Student: The target is a DUF4406 domain-containing protein from Actinomycetes: MSKRIYIALPHGYTRETSYAAEDALTLLGYEPANPADNGTNDRANLCMLTQCDGVLLMPGWETSPMSTIAVTVAKHLNIPVGTYDQWSALAATGGQR

The starting antibody Fv, numbered sequentially along each chain, is: VH: QVQLQQSGADLVRPGASVKLSCTASGFTIKTFGMHWVKQRPEQGLEWIGRILAKHGLIKYAPKFQDKATLTADTSSNTAYLQLSSLTSEDTAVYYCGRSDRLPSWGQGTTLTVSS VL: DIVMTQSQKLMSTSVGDRVSITCKASQIINNKLAWYQQKPGQSPKPLIYLASDRHTGVPDRFTGSGSGTDFTLTINNVQSDDLADYFCLQYSRASLTFGAGTKLELK

Predicted starting complex, target first:
Amino acid sequence: MSKRIYIALPHGYTRETSYAAEDALTLLGYEPANPADNGTNDRANLCMLTQCDGVLLMPGWETSPMSTIAVTVAKHLNIPVGTYDQWSALAATGGQR
Amino acid sequence: QVQLQQSGADLVRPGASVKLSCTASGFTIKTFGMHWVKQRPEQGLEWIGRILAKHGLIKYAPKFQDKATLTADTSSNTAYLQLSSLTSEDTAVYYCGRSDRLPSWGQGTTLTVSS
Amino acid sequence: DIVMTQSQKLMSTSVGDRVSITCKASQIINNKLAWYQQKPGQSPKPLIYLASDRHTGVPDRFTGSGSGTDFTLTINNVQSDDLADYFCLQYSRASLTFGAGTKLELK
Repeated sequence: MSKRIYIALPHGYTRETSYAAEDALTLLGYEPANPADNGTNDRANLCMLTQCDGVLLMPGWETSPMSTIAVTVAKHLNIPVGTYDQWSALAATGGQR
Repeated sequence: QVQLQQSGADLVRPGASVKLSCTASGFTIKTFGMHWVKQRPEQGLEWIGRILAKHGLIKYAPKFQDKATLTADTSSNTAYLQLSSLTSEDTAVYYCGRSDRLPSWGQGTTLTVSS
Repeated sequence: DIVMTQSQKLMSTSVGDRVSITCKASQIINNKLAWYQQKPGQSPKPLIYLASDRHTGVPDRFTGSGSGTDFTLTINNVQSDDLADYFCLQYSRASLTFGAGTKLELK
């Protein structure tokens, strides 16, 4: 089964930029989990995050309170957190680094 | 509004190469991926590949790996599909589409490969 | 590769009828399924994404249902303008794969 990756979006993201992030993850062989689908429903987004195998850090994610919370939770739960380049490198080796 | 304008119909000889174009308006191809698809009446739709210029990523369907080359020119907002070593099997309509949850396709380019 | 199977190649119907077109995926794709309409000489027109969400401008007589591997496009109150080819598309993976299509024609 492919790994499911939560997208930590920046404040002020658009649906379209969130879809571009989805496309990038899909192209690498990951299953994207996109919080834009839940809008401002923080409970749903945190629930989704805890069911993910990783977190993708989008540029500017630090500007979003919900993304900051999601990254903090992920780190506490030992869910890997990384940039696009880190996830891309891991996909190329066929495994986790 | 999002639009994809493809190059006009082309008639080429077997063994030649051709480069089909797809110019986007209403969005930048640097940010979004672009798909290419082949359609023949009896064969249905076949995915050729996808290019995401922002990350330098290109993925081909295995059938097209040695046939197709995808490129993008972000300054002209144009994606290209190059087909090499043309045979009659390459006679088809070719569509480009923005990579999205539900791609909208361009108008199509008819390619005819004939001796 | 995920194979998308549309078991019906041709369906005959009458204006006003209800028809259901099926599509089966060889692997679980959850709700990453789209439906397209294509008329002769035209590019494919999007109808449904995420298995059940209508694209902008698509009449509500077009309904998508299903999840996982088994999907259905239902057309209620068929109009003559609905006579076309219909095919499914999975976008759950990096590669796209399409069903072979179902042609809807008049009895």

Tutor: Every structure here, and every gain, loss or tie, is computed rather than measured.

Student: True or false: heavy-chain p.Phe32Lys with p.Arg101Gln would boost affinity for the target.

Tutor: False; predicted affinity falls sharply. In the starting design, our baseline, Phe32 rests against target Glu16, while Arg101 hydrogen-bonds to target Tyr19 and forms salt bridges with target Glu22 and Asp37. The mutant cannot be placed reliably. Glutamine lacks the charge for those bridges, though either substitution could be responsible.

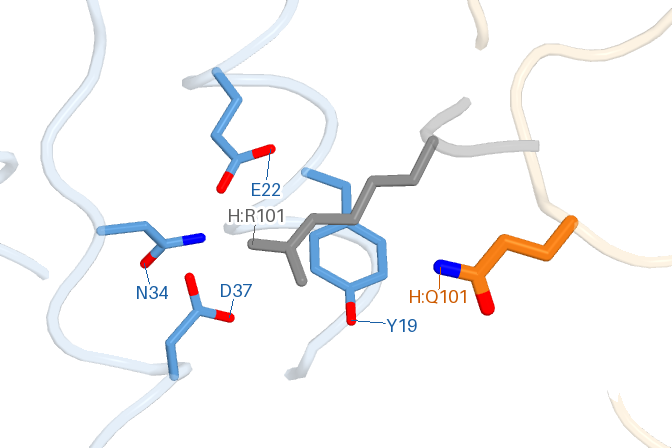
Heavy-chain p.Arg101Gln is overlaid on the earlier pose, with the old side chain gray, the new one orange, and target Tyr19, Glu22 and Asp37 blue. Throughout, dashed lines are the polar contacts of just the one model drawn; some don't hold up in repeat predictions, and the text doesn't count them.

Student: Does binding get worse or better with heavy-chain p.Ile29Val and p.Asp100Ile?

Tutor: Much better, the predictions say, and this becomes the baseline. Asp100 only grazes target Tyr19, and neither new residue makes a steady contact. Nearby, heavy-chain Gly33's backbone replaces Ser99 in hydrogen-bonding to target Asp23, while heavy-chain Leu52 gains contact with that aspartate and Leu102 with target Tyr19. Removing a negative charge near an acidic helix plausibly helps, but the substitutions are not separated.

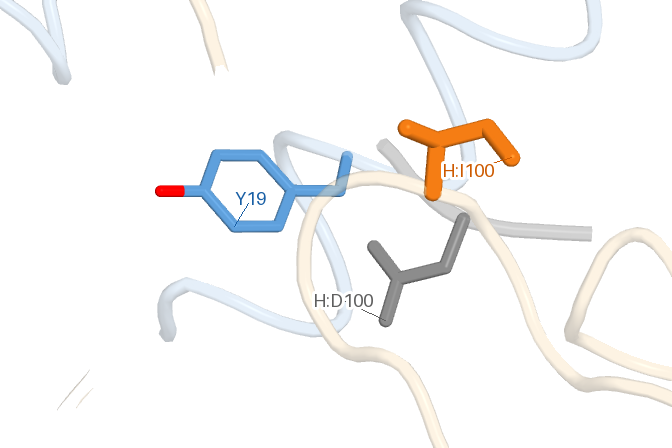
Heavy-chain p.Asp100Ile is shown with target Tyr19.

Student: Give me a call on heavy-chain p.His55Ile with light-chain p.Arg93Tyr: keep, cut, or indifferent?

Tutor: Cut; predicted binding worsens. In CDR-H2, His55 lies against target Tyr84, whereas isoleucine meets target Ala24 instead, so a useful pairing of rings may be lost. Light-chain position 93 only brushes target Thr26 either way.

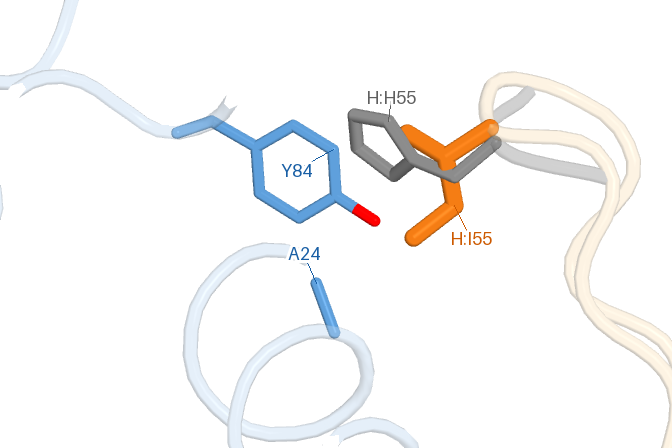
Heavy-chain p.His55Ile is shown with target Ala24 and Tyr84.

Student: Are heavy-chain p.Arg50Lys and p.Arg101Lys favourable or unfavourable together?

Tutor: Strongly unfavourable in the model. The lysines keep the salt bridges, from position 50 to target Asp23 and from 101 to target Glu22 and Asp37. However, 101 loses its hydrogen bond to target Tyr19, and light-chain Ala94 leaves target Leu27. With new contacts forming elsewhere, that hardly explains so large a drop. Arginine's broad, flat tip may matter beyond its charge.

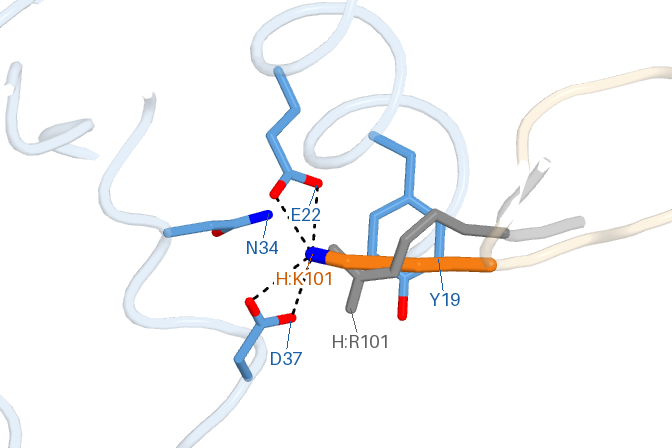
Heavy-chain p.Arg101Lys is shown with target Tyr19, Glu22 and Asp37.

Student: Would heavy-chain p.Ser99Arg with light-chain p.Arg93Tyr compromise the binder's hold?

Tutor: Yes, the predicted hold weakens. Ser99 skims target Asp23, while arginine leans on target Tyr19. Heavy-chain Arg98 gains a salt bridge to target Glu16, but Gly33 loses its bond to target Asp23, perhaps because the bulkier residue disturbs the fit. Light-chain Tyr93, still marginal at target Thr26, could also contribute.

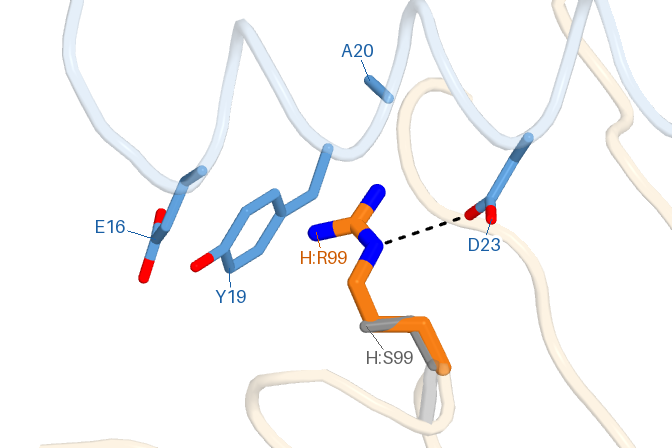
Heavy-chain p.Ser99Arg is shown with target Glu16, Tyr19 and Asp23.

Student: Rate heavy-chain p.His55Asp with light-chain p.Ala94Val.

Tutor: Very harmful, by prediction, and no trustworthy pose emerges. His55 normally meets target Tyr84, and Ala94, in CDR-L3, meets target Leu27. Aspartate brings negative charge toward an acidic target, and valine might crowd the leucine, but both explanations are conjecture.

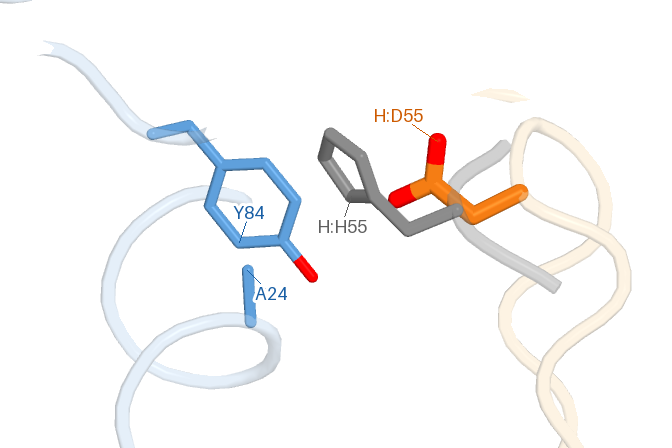
Heavy-chain p.His55Asp is shown with target Ala24 and Tyr84.

Student: True or false: light-chain p.Leu50Phe with p.Arg93Gly would raise affinity.

Tutor: True; predicted affinity rises, and both join the baseline. Neither residue at position 50, in CDR-L2, touches the target steadily, and 93 stays at the fringe of target Thr26. The contacts do not explain the gain.

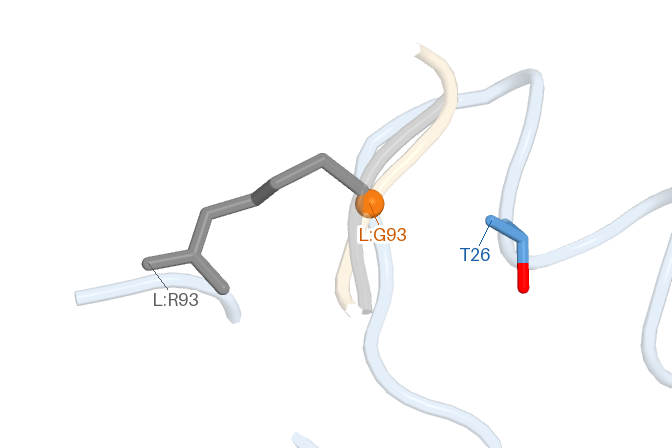
Light-chain p.Arg93Gly is shown with target Thr26.

Student: Is binding worse or better with light-chain p.Phe50Leu and p.Leu96Ser?

Tutor: Much worse, most likely. The restored Leu50 just grazes target Asp37, and position 96 has no steady target contact before or after. That position typically faces the heavy chain, so a small polar serine might undermine the support for the binding loops, although the reversal at 50 may share the blame.

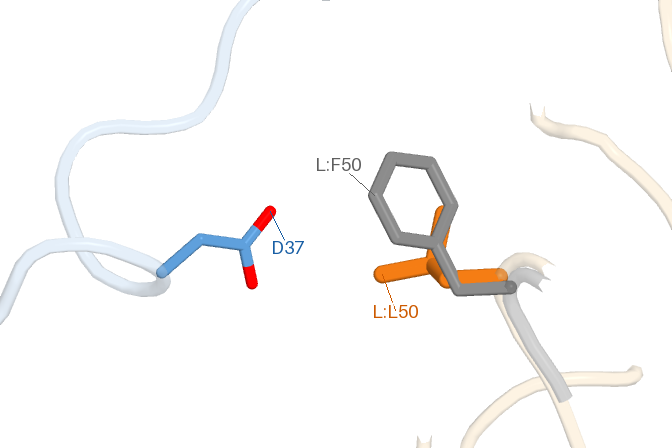
Light-chain p.Phe50Leu is shown with target Asp37.

Student: Keep, cut, or indifferent on heavy-chain p.Phe32His with light-chain p.Gly93Asn?

Tutor: Indifferent; predicted binding is about flat, so the baseline stands. Histidine touches target Glu16 more lightly than phenylalanine does, and asparagine, like glycine, hardly reaches target Thr26. Another ring seems tolerable at heavy-chain position 32.

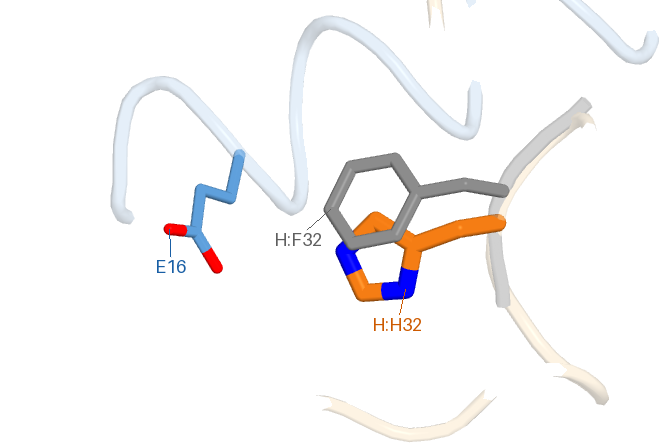
Heavy-chain p.Phe32His is shown with target Glu16.

Student: State whether heavy-chain p.Leu52Gly with p.Arg101Ser is favourable.

Tutor: It is predicted to be very unfavourable. Leu52 covers target Asp23, Ala24 and Leu27, while glycine keeps only a faint touch on the last. Ser101 still meets target Tyr19 but loses both salt bridges. The binder shifts, and light-chain Lys32 takes over target Glu22 and Asp37, apparently without making up for the losses.

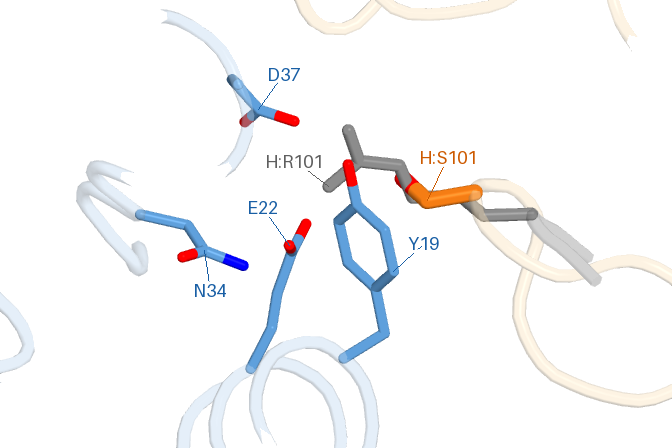
Heavy-chain p.Arg101Ser is shown with target Tyr19, Glu22 and Asp37.

Student: Would heavy-chain p.Ser99His with p.Arg101His loosen the hold?

Tutor: Yes, it likely would. His99 improves on serine's slight contact, hydrogen-bonding to the backbone of target Glu16 and meeting target Tyr19. His101 also touches that tyrosine but forms no salt bridges, as expected of a shorter, mostly neutral side chain. That loss may outweigh the additions, even with light-chain Lys32 bridging to target Glu22.

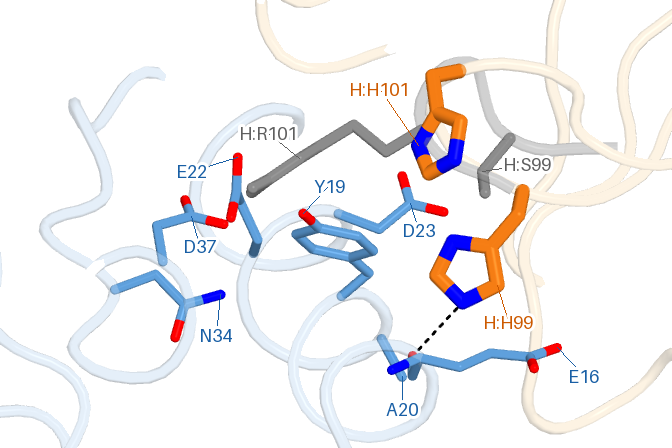
Heavy-chain p.Arg101His and p.Ser99His are shown with target Glu16, Tyr19, Glu22 and Asp37.

Student: How do you rate heavy-chain p.Thr31Asp with p.Pro103Glu?

Tutor: Beneficial, according to the model, so both enter the baseline. Position 31 still only skims target Ala20, but Glu103 lies against target Tyr19, where proline has no steady contact. Heavy-chain His35 and Arg50 gain hydrogen bonds to target Asp23 and Thr26 respectively, and heavy-chain Arg98 settles against target Glu16, while Leu102 loses its contacts. Replacing a rigid proline may let CDR-H3 reseat, though neither substitution is tested alone.

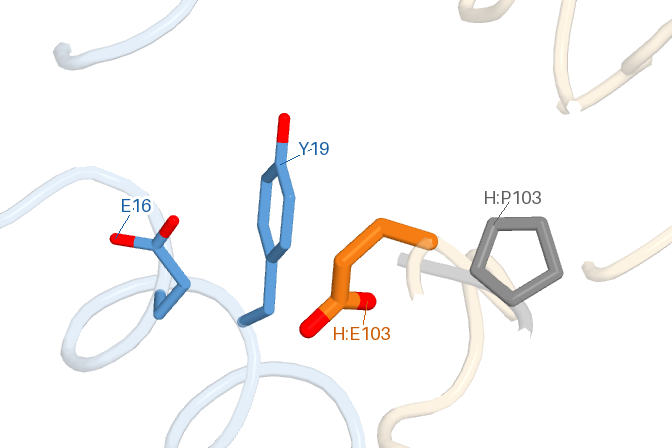
Heavy-chain p.Pro103Glu is shown with target Glu16 and Tyr19.

Student: True or false: heavy-chain p.Ser99Asp with p.Ile100Met would increase affinity.

Tutor: False; computed affinity drops steeply. In this baseline, Ile100 sits against target Asp23 and Thr26, bonding to the aspartate through its backbone. Methionine lies over target Tyr19 and Glu22 instead, and the hydrogen bonds from heavy-chain His35 and Arg50 disappear. Asp99 puts a negative charge near target Asp23, and heavy-chain Glu103 comes close to target Glu16, so repulsion is a plausible contributor.

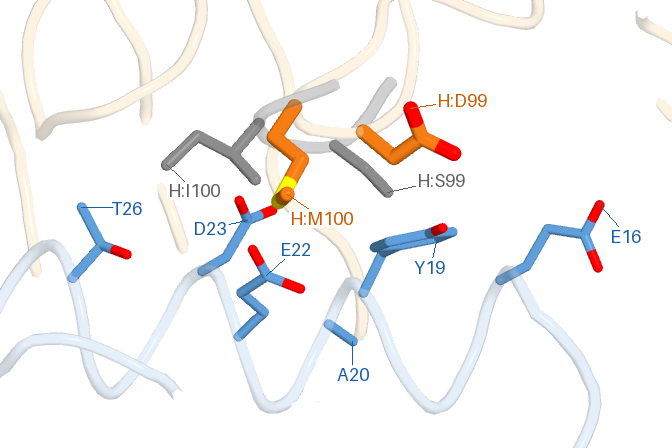
Heavy-chain p.Ile100Met and p.Ser99Asp are shown with target Tyr19, Glu22, Asp23 and Thr26.

Student: Worse or better with heavy-chain p.Phe32Lys and light-chain p.Tyr49Ile?

Tutor: Far worse in the prediction, with no dependable placement. Phe32 covers target Glu16 and Ala20, while the framework's Tyr49 lightly borders target Arg15, Tyr19 and Asp37. Both mutants carrying heavy-chain Lys32 fare this way, suggesting that a ring suits the spot better than a positive charge, though each has a second substitution.

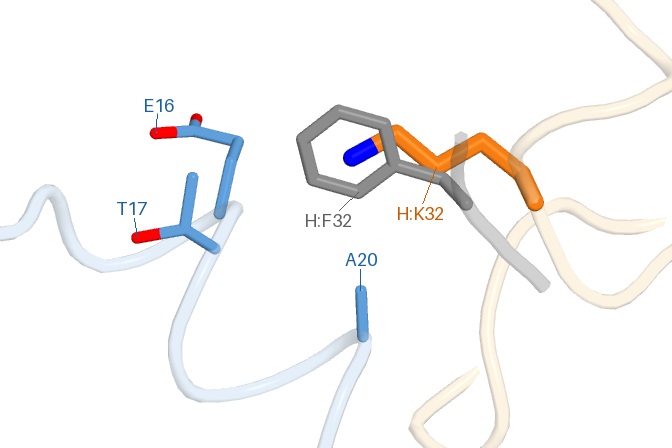
Heavy-chain p.Phe32Lys is shown with target Glu16, Thr17 and Ala20.

Student: What is your call on heavy-chain p.Leu52Val with p.His55Tyr?

Tutor: Cut; modelled binding declines. Tyrosine keeps histidine's contact with target Tyr84 and adds target Ala24. The shorter valine retains target Leu27 but gives up target Asp23 and Ala24, and that lost reach may be the cost.

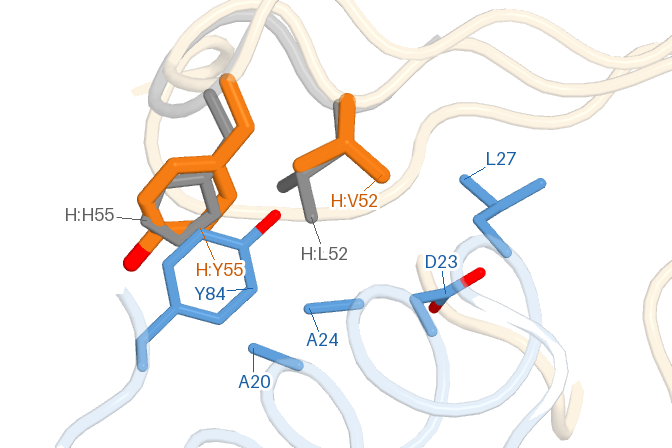
Heavy-chain p.Leu52Val and p.His55Tyr are shown with target Asp23, Ala24, Leu27 and Tyr84.

Student: Is heavy-chain p.Ile58Tyr with p.Arg101Tyr favourable or unfavourable?

Tutor: Unfavourable, as computed. Position 58 remains peripheral to target Leu27. Tyr101 keeps contact with target Tyr19, but its uncharged ring cannot replace the salt bridges to target Glu22 and Asp37. Heavy-chain His35 and Arg50 also lose their hydrogen bonds, which probably adds to the decline.

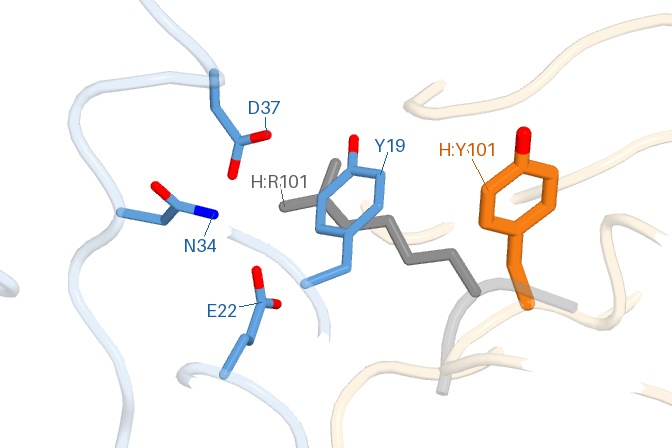
Heavy-chain p.Arg101Tyr is shown with target Tyr19, Glu22 and Asp37.

Student: Would heavy-chain p.Leu52Ile with light-chain p.Asn30Ser compromise the hold?

Tutor: Yes, a weaker hold is expected. Isoleucine preserves leucine's contacts with target Asp23, Ala24 and Leu27. In CDR-L1, Asn30 hydrogen-bonds to target Glu31 on a strand, and the shorter serine scarcely reaches it. That is the clearest loss, though isoleucine's different branching could matter too.

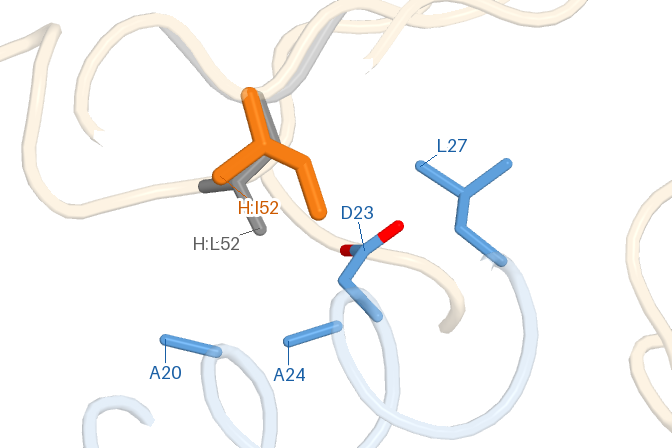
Heavy-chain p.Leu52Ile is shown with target Asp23, Ala24 and Leu27.

Student: Rate heavy-chain p.Arg50Phe with p.Arg98Tyr.

Tutor: Severely harmful, in the prediction. Phe50 still meets target Leu27 but loses arginine's salt bridge to target Asp23 and hydrogen bond to target Thr26. Tyr98 gives up the salt bridge to target Glu16, and the binder shifts. Rings seem poor replacements for these charged anchors.

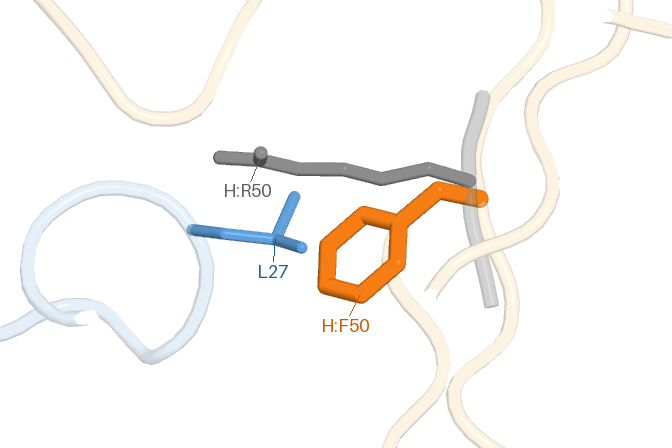
Heavy-chain p.Arg50Phe is shown with target Leu27, with the old binder overlaid on the new pose.

Student: Which design comes out best overall?

Tutor: The baseline carrying heavy-chain p.Ile29Val, p.Thr31Asp, p.Asp100Ile and p.Pro103Glu, with light-chain p.Leu50Phe and p.Arg93Gly. Its modelled interface is confident, and it is predicted to bind far better than the start: VH: QVQLQQSGADLVRPGASVKLSCTASGFTVKDFGMHWVKQRPEQGLEWIGRILAKHGLIKYAPKFQDKATLTADTSSNTAYLQLSSLTSEDTAVYYCGRSIRLESWGQGTTLTVSS VL: DIVMTQSQKLMSTSVGDRVSITCKASQIINNKLAWYQQKPGQSPKPLIYFASDRHTGVPDRFTGSGSGTDFTLTINNVQSDDLADYFCLQYSGASLTFGAGTKLELK

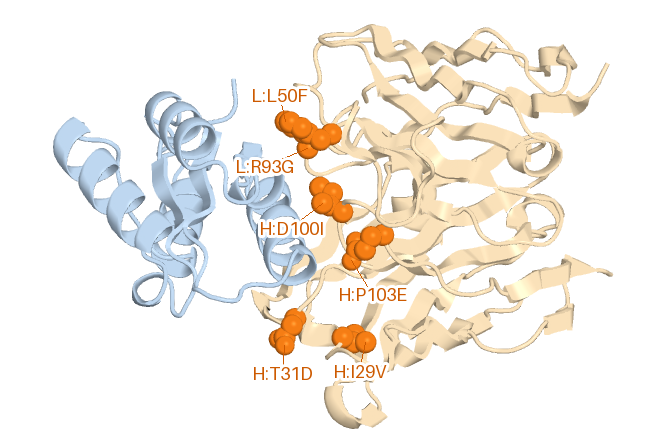
The final complex shows the target in pale blue, the binder in pale orange, and side chains that differ from the start as orange spheres.

Student: So what does this target want from a binder?

Tutor: The predictions favour arginines facing its acidic residues: heavy-chain Arg50 at target Asp23, Arg98 at target Glu16, and Arg101 at target Glu22 and Asp37. Heavy-chain His35 and the Ile100 backbone add hydrogen bonds to target Asp23, and light-chain Asn30 adds one to target Glu31.

Around these, they favour heavy-chain Leu52 and Leu57 over target Leu27, and rings at heavy-chain 32 and 55, against target Glu16 and Tyr84 respectively. Heavy-chain 99 seems best left as a small, neutral serine.

They disfavour replacing those arginines, even with lysines, shortening heavy-chain Leu52, or placing lysine at heavy-chain 32 or aspartate at 55, 99 or 100. Acidic residues can still fit elsewhere, as heavy-chain Asp31 and Glu103 show. Because the substitutions come in pairs, each single-position preference remains an inference.